# Replacements at a Nanobody Interface on a Pentapeptide Repeat Protein

An aspartate near the start of the target is the most distinctive feature of this site: an acidic side chain with leucines close by in the sequence, on a stretch of loop. It belongs to a pentapeptide repeat family protein from Microcystis. The binder was a nanobody, a single antibody domain that reaches its target mainly through three loops, CDR1 to CDR3. Both chains are numbered sequentially from the first residue shown.

Every structure and every outcome below is computational: the effects on binding are reasonable guesses from a structure prediction model, and none was measured in a laboratory.

Target: MLPADLKGANLEGANLEKVYLCGADLQGANLQGANLEGALIDGANLTGANLSHSILKNSRLIAANFQGANLKYANLENALVDHANLGYIN

Starting design: EVQLVESGGGLVQPGGSLRLSCVGSGRTSSIIVTGWYRQAPGQEPEFLARIEWRGSTYYADSVKGRFTISRDLAKSTVYLQMDYLKPEDTAVYYCNALSSGYPGNAWGQGTQVTVSS

The two are predicted to dock like this:
Amino acid sequence: MLPADLKGANLEGANLEKVYLCGADLQGANLQGANLEGALIDGANLTGANLSHSILKNSRLIAANFQGANLKYANLENALVDHANLGYIN
Amino acid sequence: EVQLVESGGGLVQPGGSLRLSCVGSGRTSSIIVTGWYRQAPGQEPEFLARIEWRGSTYYADSVKGRFTISRDLAKSTVYLQMDYLKPEDTAVYYCNALSSGYPGNAWGQGTQVTVSS
């Protein structure tokens, strides 16, 4: 199954509850205020993405790349972040 | 869950046009993004275009200006208008839907497009 190509996508405020985004290219995507509760995001490229005010509660982010992402005010309660790249996040 | 069926492929001469349809059924209200991809034999799959839940569109550079994605929400249908077709556009064309909830990623069976004189 091909990973989704969502580079630069505007998903502001979107309901992405329990979405499957493993391996997806979300580089530079706008996810401000998006609901990603319970989402599967392992290995996704979120470099430079705007995740401010997003809900990542109970999500799976194993090995996801958040380098340079904006996570200000994001809710990461119970998120699985093993091996995620969190360098230079806000 | 969401099911997708592509149609509209066929044989066309260089410079011709085709319109592909991607008809969704099931939980289509949960769809956030619908996209078109293609794969030619022996090549890696290629992203072409997507339409996002608020109507924004995005195109790969290889097809920008020649391909147009659009939708009819009442019919749960997304279209790919392909103009000025070239032999290198020959491929199987797939639509894909990203939706909330499990399972969140659906693919159609594909439709063959052949551009040949």

The aspartate is Asp5 of the target. In the modelled starting complex, the binder's Arg50 (CDR2) hydrogen-bonded to the backbone of Asp5 and Lys7 and packed against Leu6 and Ala9, while the binder's Phe47 lay on Asp5 itself. Nearby, the binder's Val33 covered Leu6, and its Tyr37, Pro45 and Trp107 covered Leu2. CDR3 reached the target's Glu17, Val19 and Leu21.

Each candidate below carried two replacements and was compared with the incumbent, the best design up to that point.

1. The first candidate combined Gly101 to Tyr and Asn105 to Ile, both in CDR3. Gly101 had shared a backbone-to-backbone hydrogen bond with the target's Glu17, and Asn105 had packed against Met1. Per the model, the pair probably lowered affinity for the target by a large margin, and the incumbent stayed. The new side chains could not be placed with confidence, so the contacts do not show which replacement was responsible, or why.

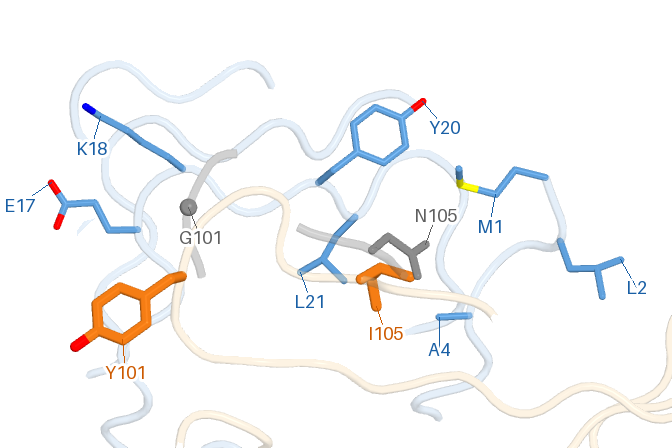
Gly101 to Tyr and Asn105 to Ile in the binder, near target residues Met1, Glu17, Lys18 and Tyr20; the old side chains are gray, the new ones orange and the target's residues blue. Here and below, any dashes link polar atoms that lie close in one sampled model; the text goes by what most predictions agree on, which may be fewer bonds.

2. The next candidate joined Arg54 to Lys, in CDR2, with Asn105 to Ile. Arg54 had hydrogen-bonded through its side chain to the backbone of the target's Glu12; Asn105 had rested on Met1. In the event of this pair, affinity for the target was predicted to decrease plainly, and the incumbent was kept. Neither new side chain had a reliable modelled position. Lysine keeps arginine's positive charge, so a lost charge does not explain the result, and the cause remains open.

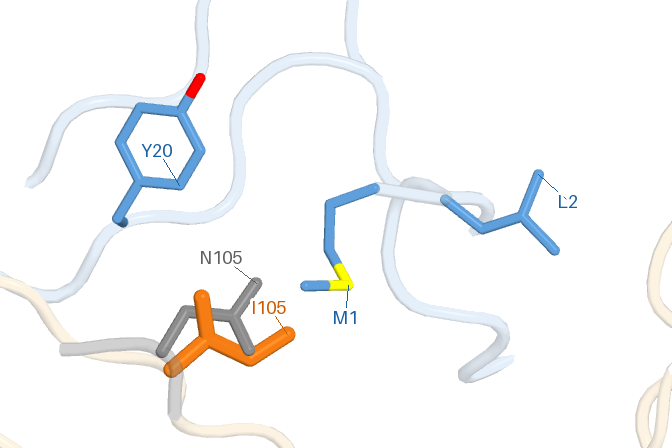
Asn105 to Ile in the binder, near target residues Met1, Leu2 and Tyr20.

3. This candidate carried Pro103 to Tyr and Asn105 to Ile. Pro103, in CDR3, had made no steady contact with the target, whereas Asn105 had packed on Met1. Bottom line on the pair: poorer predicted binding, by a plain margin, and no change of incumbent. The model gave no dependable contacts for either new residue. The result therefore counts against the combination, not against tyrosine or isoleucine alone.

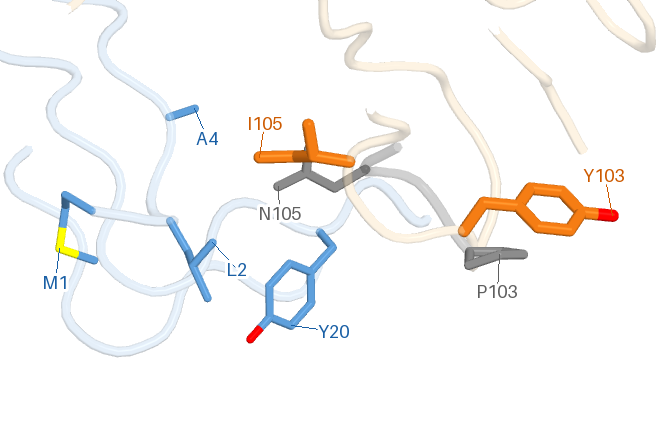
Pro103 to Tyr and Asn105 to Ile in the binder, near target residues Met1, Leu2, Ala4 and Tyr20.

4. Here Arg50 to Ile was paired with Asn105 to Leu. Arg50 had held the backbone of the target's Asp5 and Lys7 and packed on Leu6 and Ala9; Asn105 had touched Met1. Per the model, the two replacements probably lowered affinity for the target greatly, and the incumbent remained. No trustworthy contacts were predicted for the new residues. A likely contributor is that isoleucine's hydrocarbon side chain cannot form the hydrogen bonds arginine had made, though the share due to Asn105 to Leu is unknown.

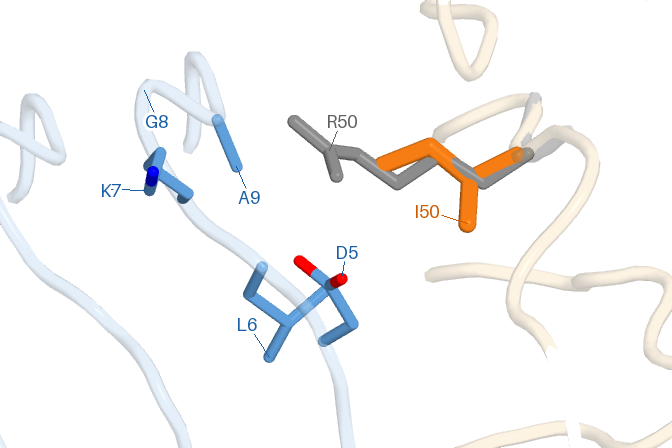
Arg50 to Ile in the binder, laid onto the earlier design's pose, near target residues Asp5, Leu6, Lys7, Gly8 and Ala9.

5. The candidate changed Ile32 to Leu in CDR1 and Glu52 to Pro in CDR2. Ile32 had packed on the target's Leu16. Glu52 had packed on Ala9 and hydrogen-bonded through its side chain to the backbone of Asn10. In the event of both replacements, affinity was predicted to decrease sharply, so neither was carried forward. Their new positions were uncertain. Proline's side chain cannot supply glutamate's hydrogen bond, which probably contributed; the effect of the leucine was not isolated.

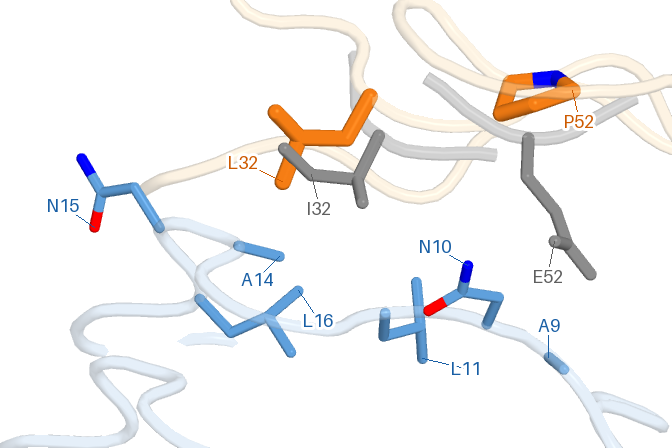
Ile32 to Leu and Glu52 to Pro in the binder, near target residues Ala9, Asn10, Leu11 and Leu16.

6. Arg50 to Lys came together with Gly101 to Leu. Arg50 still held the backbone of the target's Asp5 and Lys7, and Gly101 still paired backbone to backbone with Glu17. Bottom line on this candidate: much poorer binding, as predicted, with the incumbent unchanged. The model settled on no clear contacts for either newcomer. Lysine preserves the positive charge but has fewer hydrogen-bonding groups than arginine, which may have mattered here, although the leucine could equally have done harm.

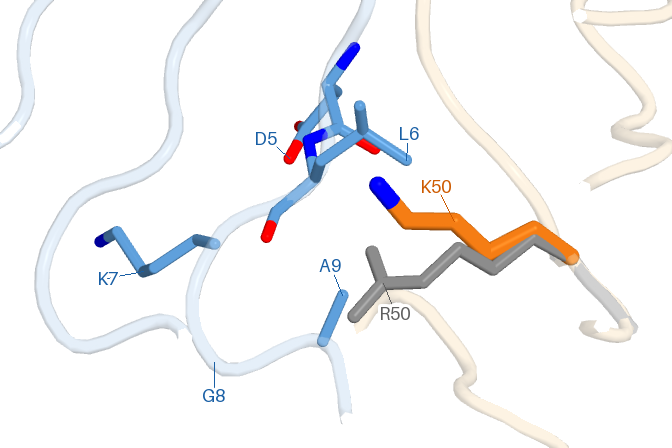
Arg50 to Lys in the binder, laid onto the earlier design's pose, near target residues Asp5, Leu6, Lys7, Gly8 and Ala9.

7. Two CDR3 replacements followed: Ser99 to Ile and Pro103 to Tyr. Ser99 had only grazed the target's Val19, and Pro103 had no steady contact. Per the model, the pair probably boosted affinity for the target by a plain margin, and this candidate became the incumbent. Ile99 still only grazed Val19, but Tyr103 packed on Lys18 and Leu40 and hydrogen-bonded to the backbone of Gly38. Elsewhere, the binder's Ser100 lost its packing on Leu16. Tyrosine offers both an aromatic ring and a polar hydroxyl, which plausibly suits this mixed patch, but the two replacements were not separated.

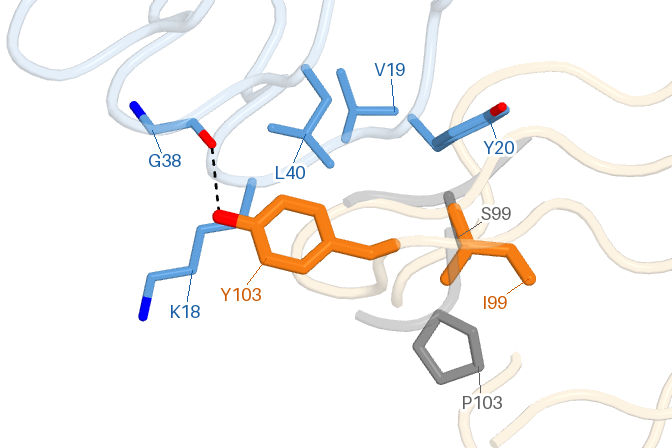
Ser99 to Ile and Pro103 to Tyr in the binder, near target residues Lys18, Val19, Gly38 and Leu40.

8. On the new incumbent, Ser100 to Gly was combined with Asn105 to Leu. Ser100 packed on the target's Asn15, while Asn105 now only skimmed Tyr20. In the event of this pair, affinity was predicted to fall steeply, and the incumbent held its place. The model offered no firm contacts for the new residues. Glycine has no side chain with which to cover Asn15, a possible part of the loss; the leucine's role is unexplained.

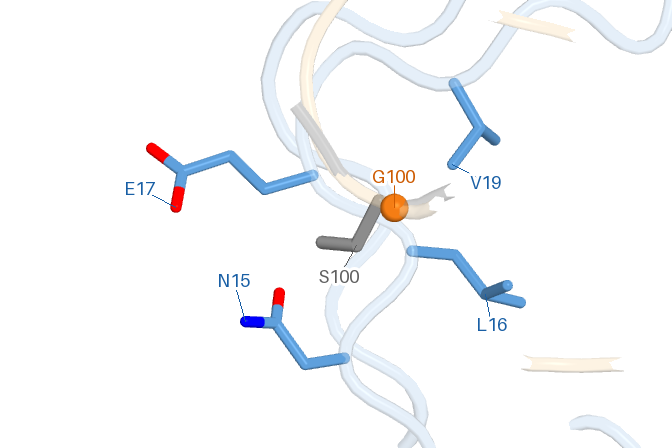
Ser100 to Gly in the binder, near target residues Asn15, Leu16, Glu17 and Val19.

9. Gly101 to Tyr returned, now beside Tyr102 to Phe. Gly101 and Tyr102 had formed backbone-to-backbone hydrogen bonds with the target's Glu17 and Lys18, respectively. Bottom line on the pair: improved predicted binding, by a plain margin, and a new incumbent. Both backbone bonds survived. Tyr101 added a side-chain hydrogen bond to Glu17 and packed on Glu17 and Lys18, while the binder's Tyr103 gained packing on Val19. The larger, polar tyrosine probably helped by adding contact where glycine had no side chain, though Phe102 may also have contributed.

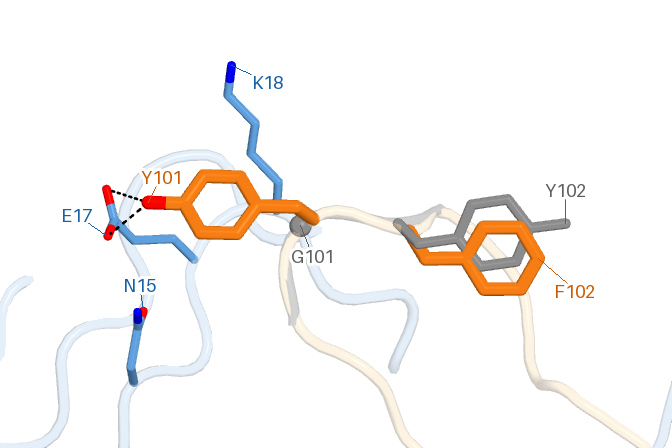
Gly101 to Tyr and Tyr102 to Phe in the binder, near target residues Asn15, Glu17 and Lys18.

10. The candidate carried Arg54 to His and Tyr103 to Val. Arg54 by now made only slight contact with the target's Glu12. Tyr103 packed on Lys18, Val19 and Leu40 and hydrogen-bonded to the backbone of Gly38. Per the model, these replacements probably lowered affinity for the target heavily, and the incumbent stood. The new side chains had no confident placement. Valine lacks both tyrosine's ring and its hydroxyl, a likely source of some of the loss, although histidine changed at the same time.

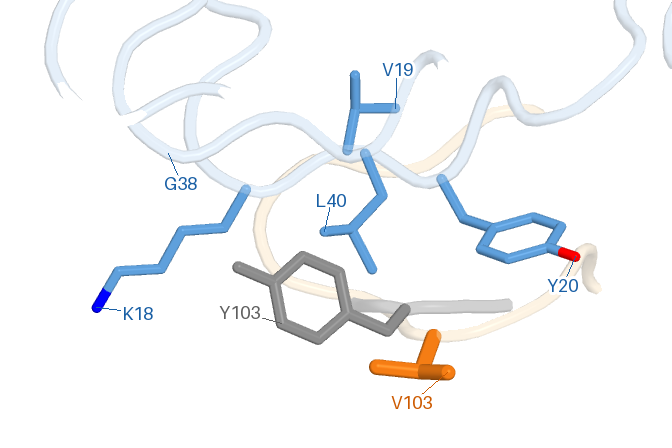
Tyr103 to Val in the binder, near target residues Lys18, Val19, Gly38 and Leu40.

11. Arg54 to Lys and Asn105 to Ile were tried again, on the current incumbent. Arg54 made slight contact with the target's Glu12, and Asn105 brushed Met1, Leu2 and Tyr20. In the event of the pair, affinity for the target was predicted to increase plainly, and the candidate became the incumbent. Lys54 hydrogen-bonded to the backbone of Glu12, and Ile105 packed on Met1 and Tyr20. Isoleucine's greasy side chain plausibly suits that pair of neighbors. The same replacements had fared worse on the starting design, so their value appears to depend on the surrounding CDR3.

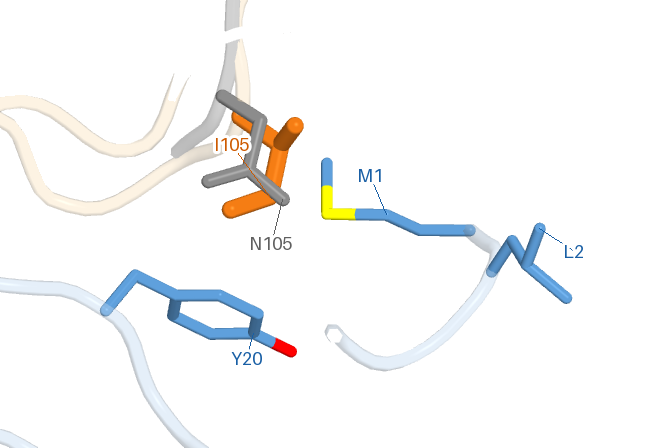
Asn105 to Ile in the binder, near target residues Met1, Leu2 and Tyr20.

12. Glu52 to Tyr was joined with Ile105 to Ala. Glu52 packed on the target's Ala9 and hydrogen-bonded to the backbone of Asn10; Ile105 packed on Met1 and Tyr20. Bottom line on the two: far poorer predicted binding, and the incumbent was retained. Tyr52 packed on Ala9 and Leu11 but lost the bond to Asn10, and Ala105 kept only Met1. The binder's Leu98 gained Leu16, while Trp53 lost Gly13, Lys54 its bond to Glu12 and Tyr103 its packing on Val19. Alanine's smaller size probably explains the lost contact with Tyr20, but the overall drop cannot be divided.

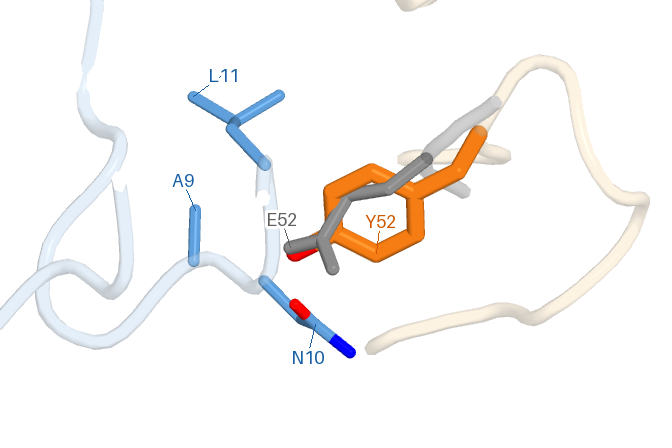
Glu52 to Tyr in the binder, near target residues Ala9, Asn10 and Leu11.

13. This candidate had Ser56 to Arg in CDR2 and Gly104 to Leu in CDR3. Ser56 had only light contact with the target's Asn10, and Gly104 with Met1 and Tyr20. Per the model, the pair probably lowered affinity for the target by a large margin, leaving the incumbent in place. Arg56 gained a hydrogen bond to the backbone of Gly8, but Leu104 merely grazed Tyr20. In CDR3, Tyr101 gained a hydrogen bond to Asn15 but lost its packing on Lys18, the backbone bond to Lys18 passed from Phe102 to Tyr103, and Tyr103 left Val19. The disturbed CDR3 may account for the loss, but the contacts alone do not settle it.

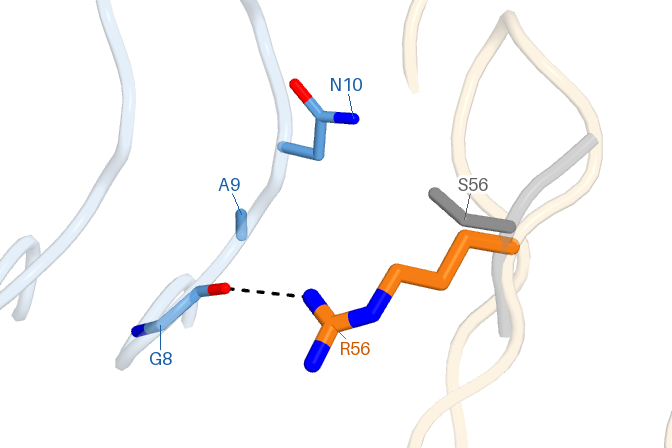
Ser56 to Arg in the binder, near target residues Gly8, Ala9 and Asn10.

14. Lys54 to Arg was combined with Ser100 to Thr. Lys54 hydrogen-bonded to the backbone of the target's Glu12, and Ser100 lightly touched Asn15, Glu17 and Val19. In the event of both, affinity was predicted to decrease plainly, and the incumbent was kept. Arg54 retained only slight contact with Glu12. Thr100, by contrast, packed on Asn15 and Glu17 and hydrogen-bonded to the backbone of Asn15. These added contacts did not bring a better prediction, and the model does not fully show why.

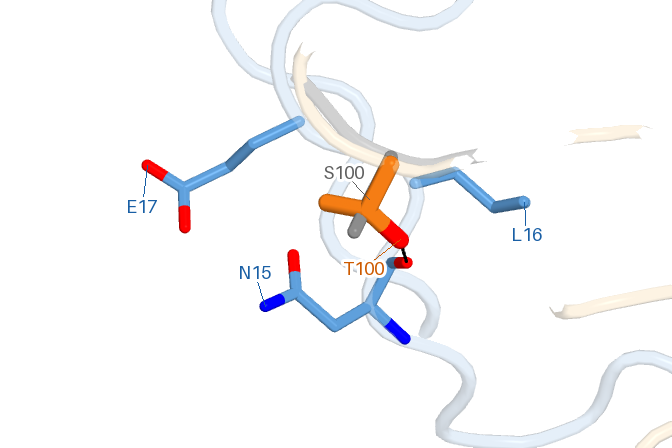
Ser100 to Thr in the binder, near target residues Asn15, Leu16 and Glu17.

15. Arg50 to Tyr appeared with Tyr103 to Ile. In the incumbent, Arg50 held the backbone of the target's Asp5 and Lys7, formed a salt bridge with Asp5, and packed on Leu6 and Ala9. Tyr103 packed on Lys18, Val19 and Leu40 and bonded to the backbone of Gly38. Bottom line on the pair: much poorer binding, by prediction, and no change of incumbent. No new contacts could be assigned with confidence. Tyrosine lacks the positive charge needed for a salt bridge with Asp5, and isoleucine lacks a hydroxyl; either loss could have contributed.

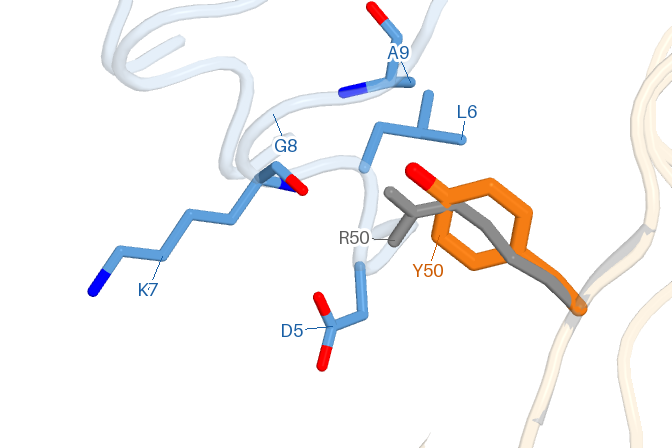
Arg50 to Tyr in the binder, laid onto the earlier design's pose, near target residues Asp5, Leu6, Lys7, Gly8 and Ala9.

16. The candidate carried Ser56 to His and Tyr101 to His. Ser56 lightly touched the target's Asn10. Tyr101 bonded to Glu17 through both backbone and side chain and packed on Glu17 and Lys18. Per the model, the pair probably did not alter affinity for the target appreciably, and the incumbent was not replaced. His56 packed on Asn10 and hydrogen-bonded to it. His101 kept its packing and backbone bond but lost the side-chain bond to Glu17. Ser100 gained packing on Asn15, while Lys54 lost its bond to Glu12. Gains and losses may have roughly balanced.

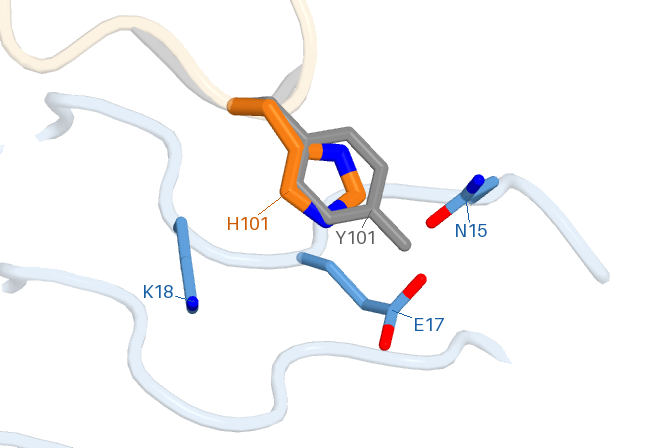
Tyr101 to His in the binder, near target residues Asn15, Glu17 and Lys18.

The best design overall was therefore the candidate of paragraph 11. It differed from the start by Arg54 to Lys, Ser99 to Ile, Gly101 to Tyr, Tyr102 to Phe, Pro103 to Tyr and Asn105 to Ile, and was predicted to bind far better than the starting design.

Final design: EVQLVESGGGLVQPGGSLRLSCVGSGRTSSIIVTGWYRQAPGQEPEFLARIEWKGSTYYADSVKGRFTISRDLAKSTVYLQMDYLKPEDTAVYYCNALISYFYGIAWGQGTQVTVSS

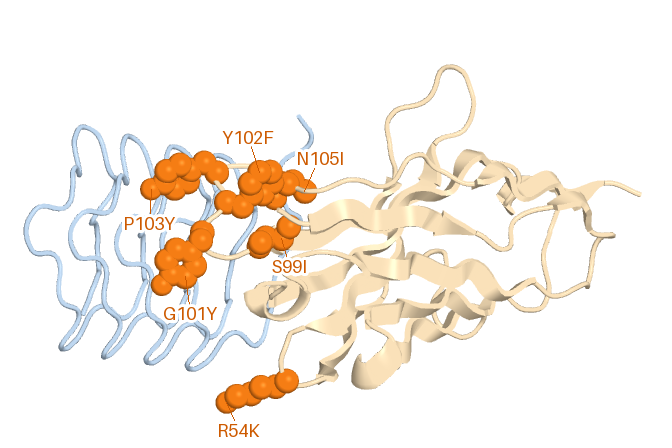
The whole final complex, with the target in pale blue, the binder in pale orange, and the side chains that differ from the start as orange spheres.

## What this target wants from a binder

The predictions favor a polar anchor in CDR2. Arginine at binder position 50 suits the target's Asp5 and Lys7; isoleucine, lysine and tyrosine there all accompanied large predicted losses, though always with a second replacement. Glutamate at 52 is best kept for the backbone of Asn10, since proline and tyrosine both appeared in much weaker candidates. Lysine at 54 is favored in the final setting, where it reaches the backbone of Glu12, but its benefit was never isolated.

In CDR3, the predictions favor an aromatic residue with a hydroxyl at 103, to pack on Lys18, Val19 and Leu40 and bond to the backbone of Gly38. Valine and isoleucine there came with large losses. At 101, a polar ring that covers Glu17 and Lys18 looks suitable: tyrosine was part of an improvement, and histidine of a near tie. At 105, isoleucine suits Met1 and Tyr20 in the final design; leucine and alanine appeared only in weaker candidates.

Context deserves equal weight. Tyrosine at 101 and 103, and isoleucine at 105, each appeared in a losing candidate on the starting design before appearing in a winning one. The predictions advise against trading away the CDR2 hydrogen bonds, against shrinking the side chains at 103 and 105, and against assuming that an added contact means stronger binding: arginine at 56 and threonine at 100 both gained hydrogen bonds in candidates that were predicted to bind less well.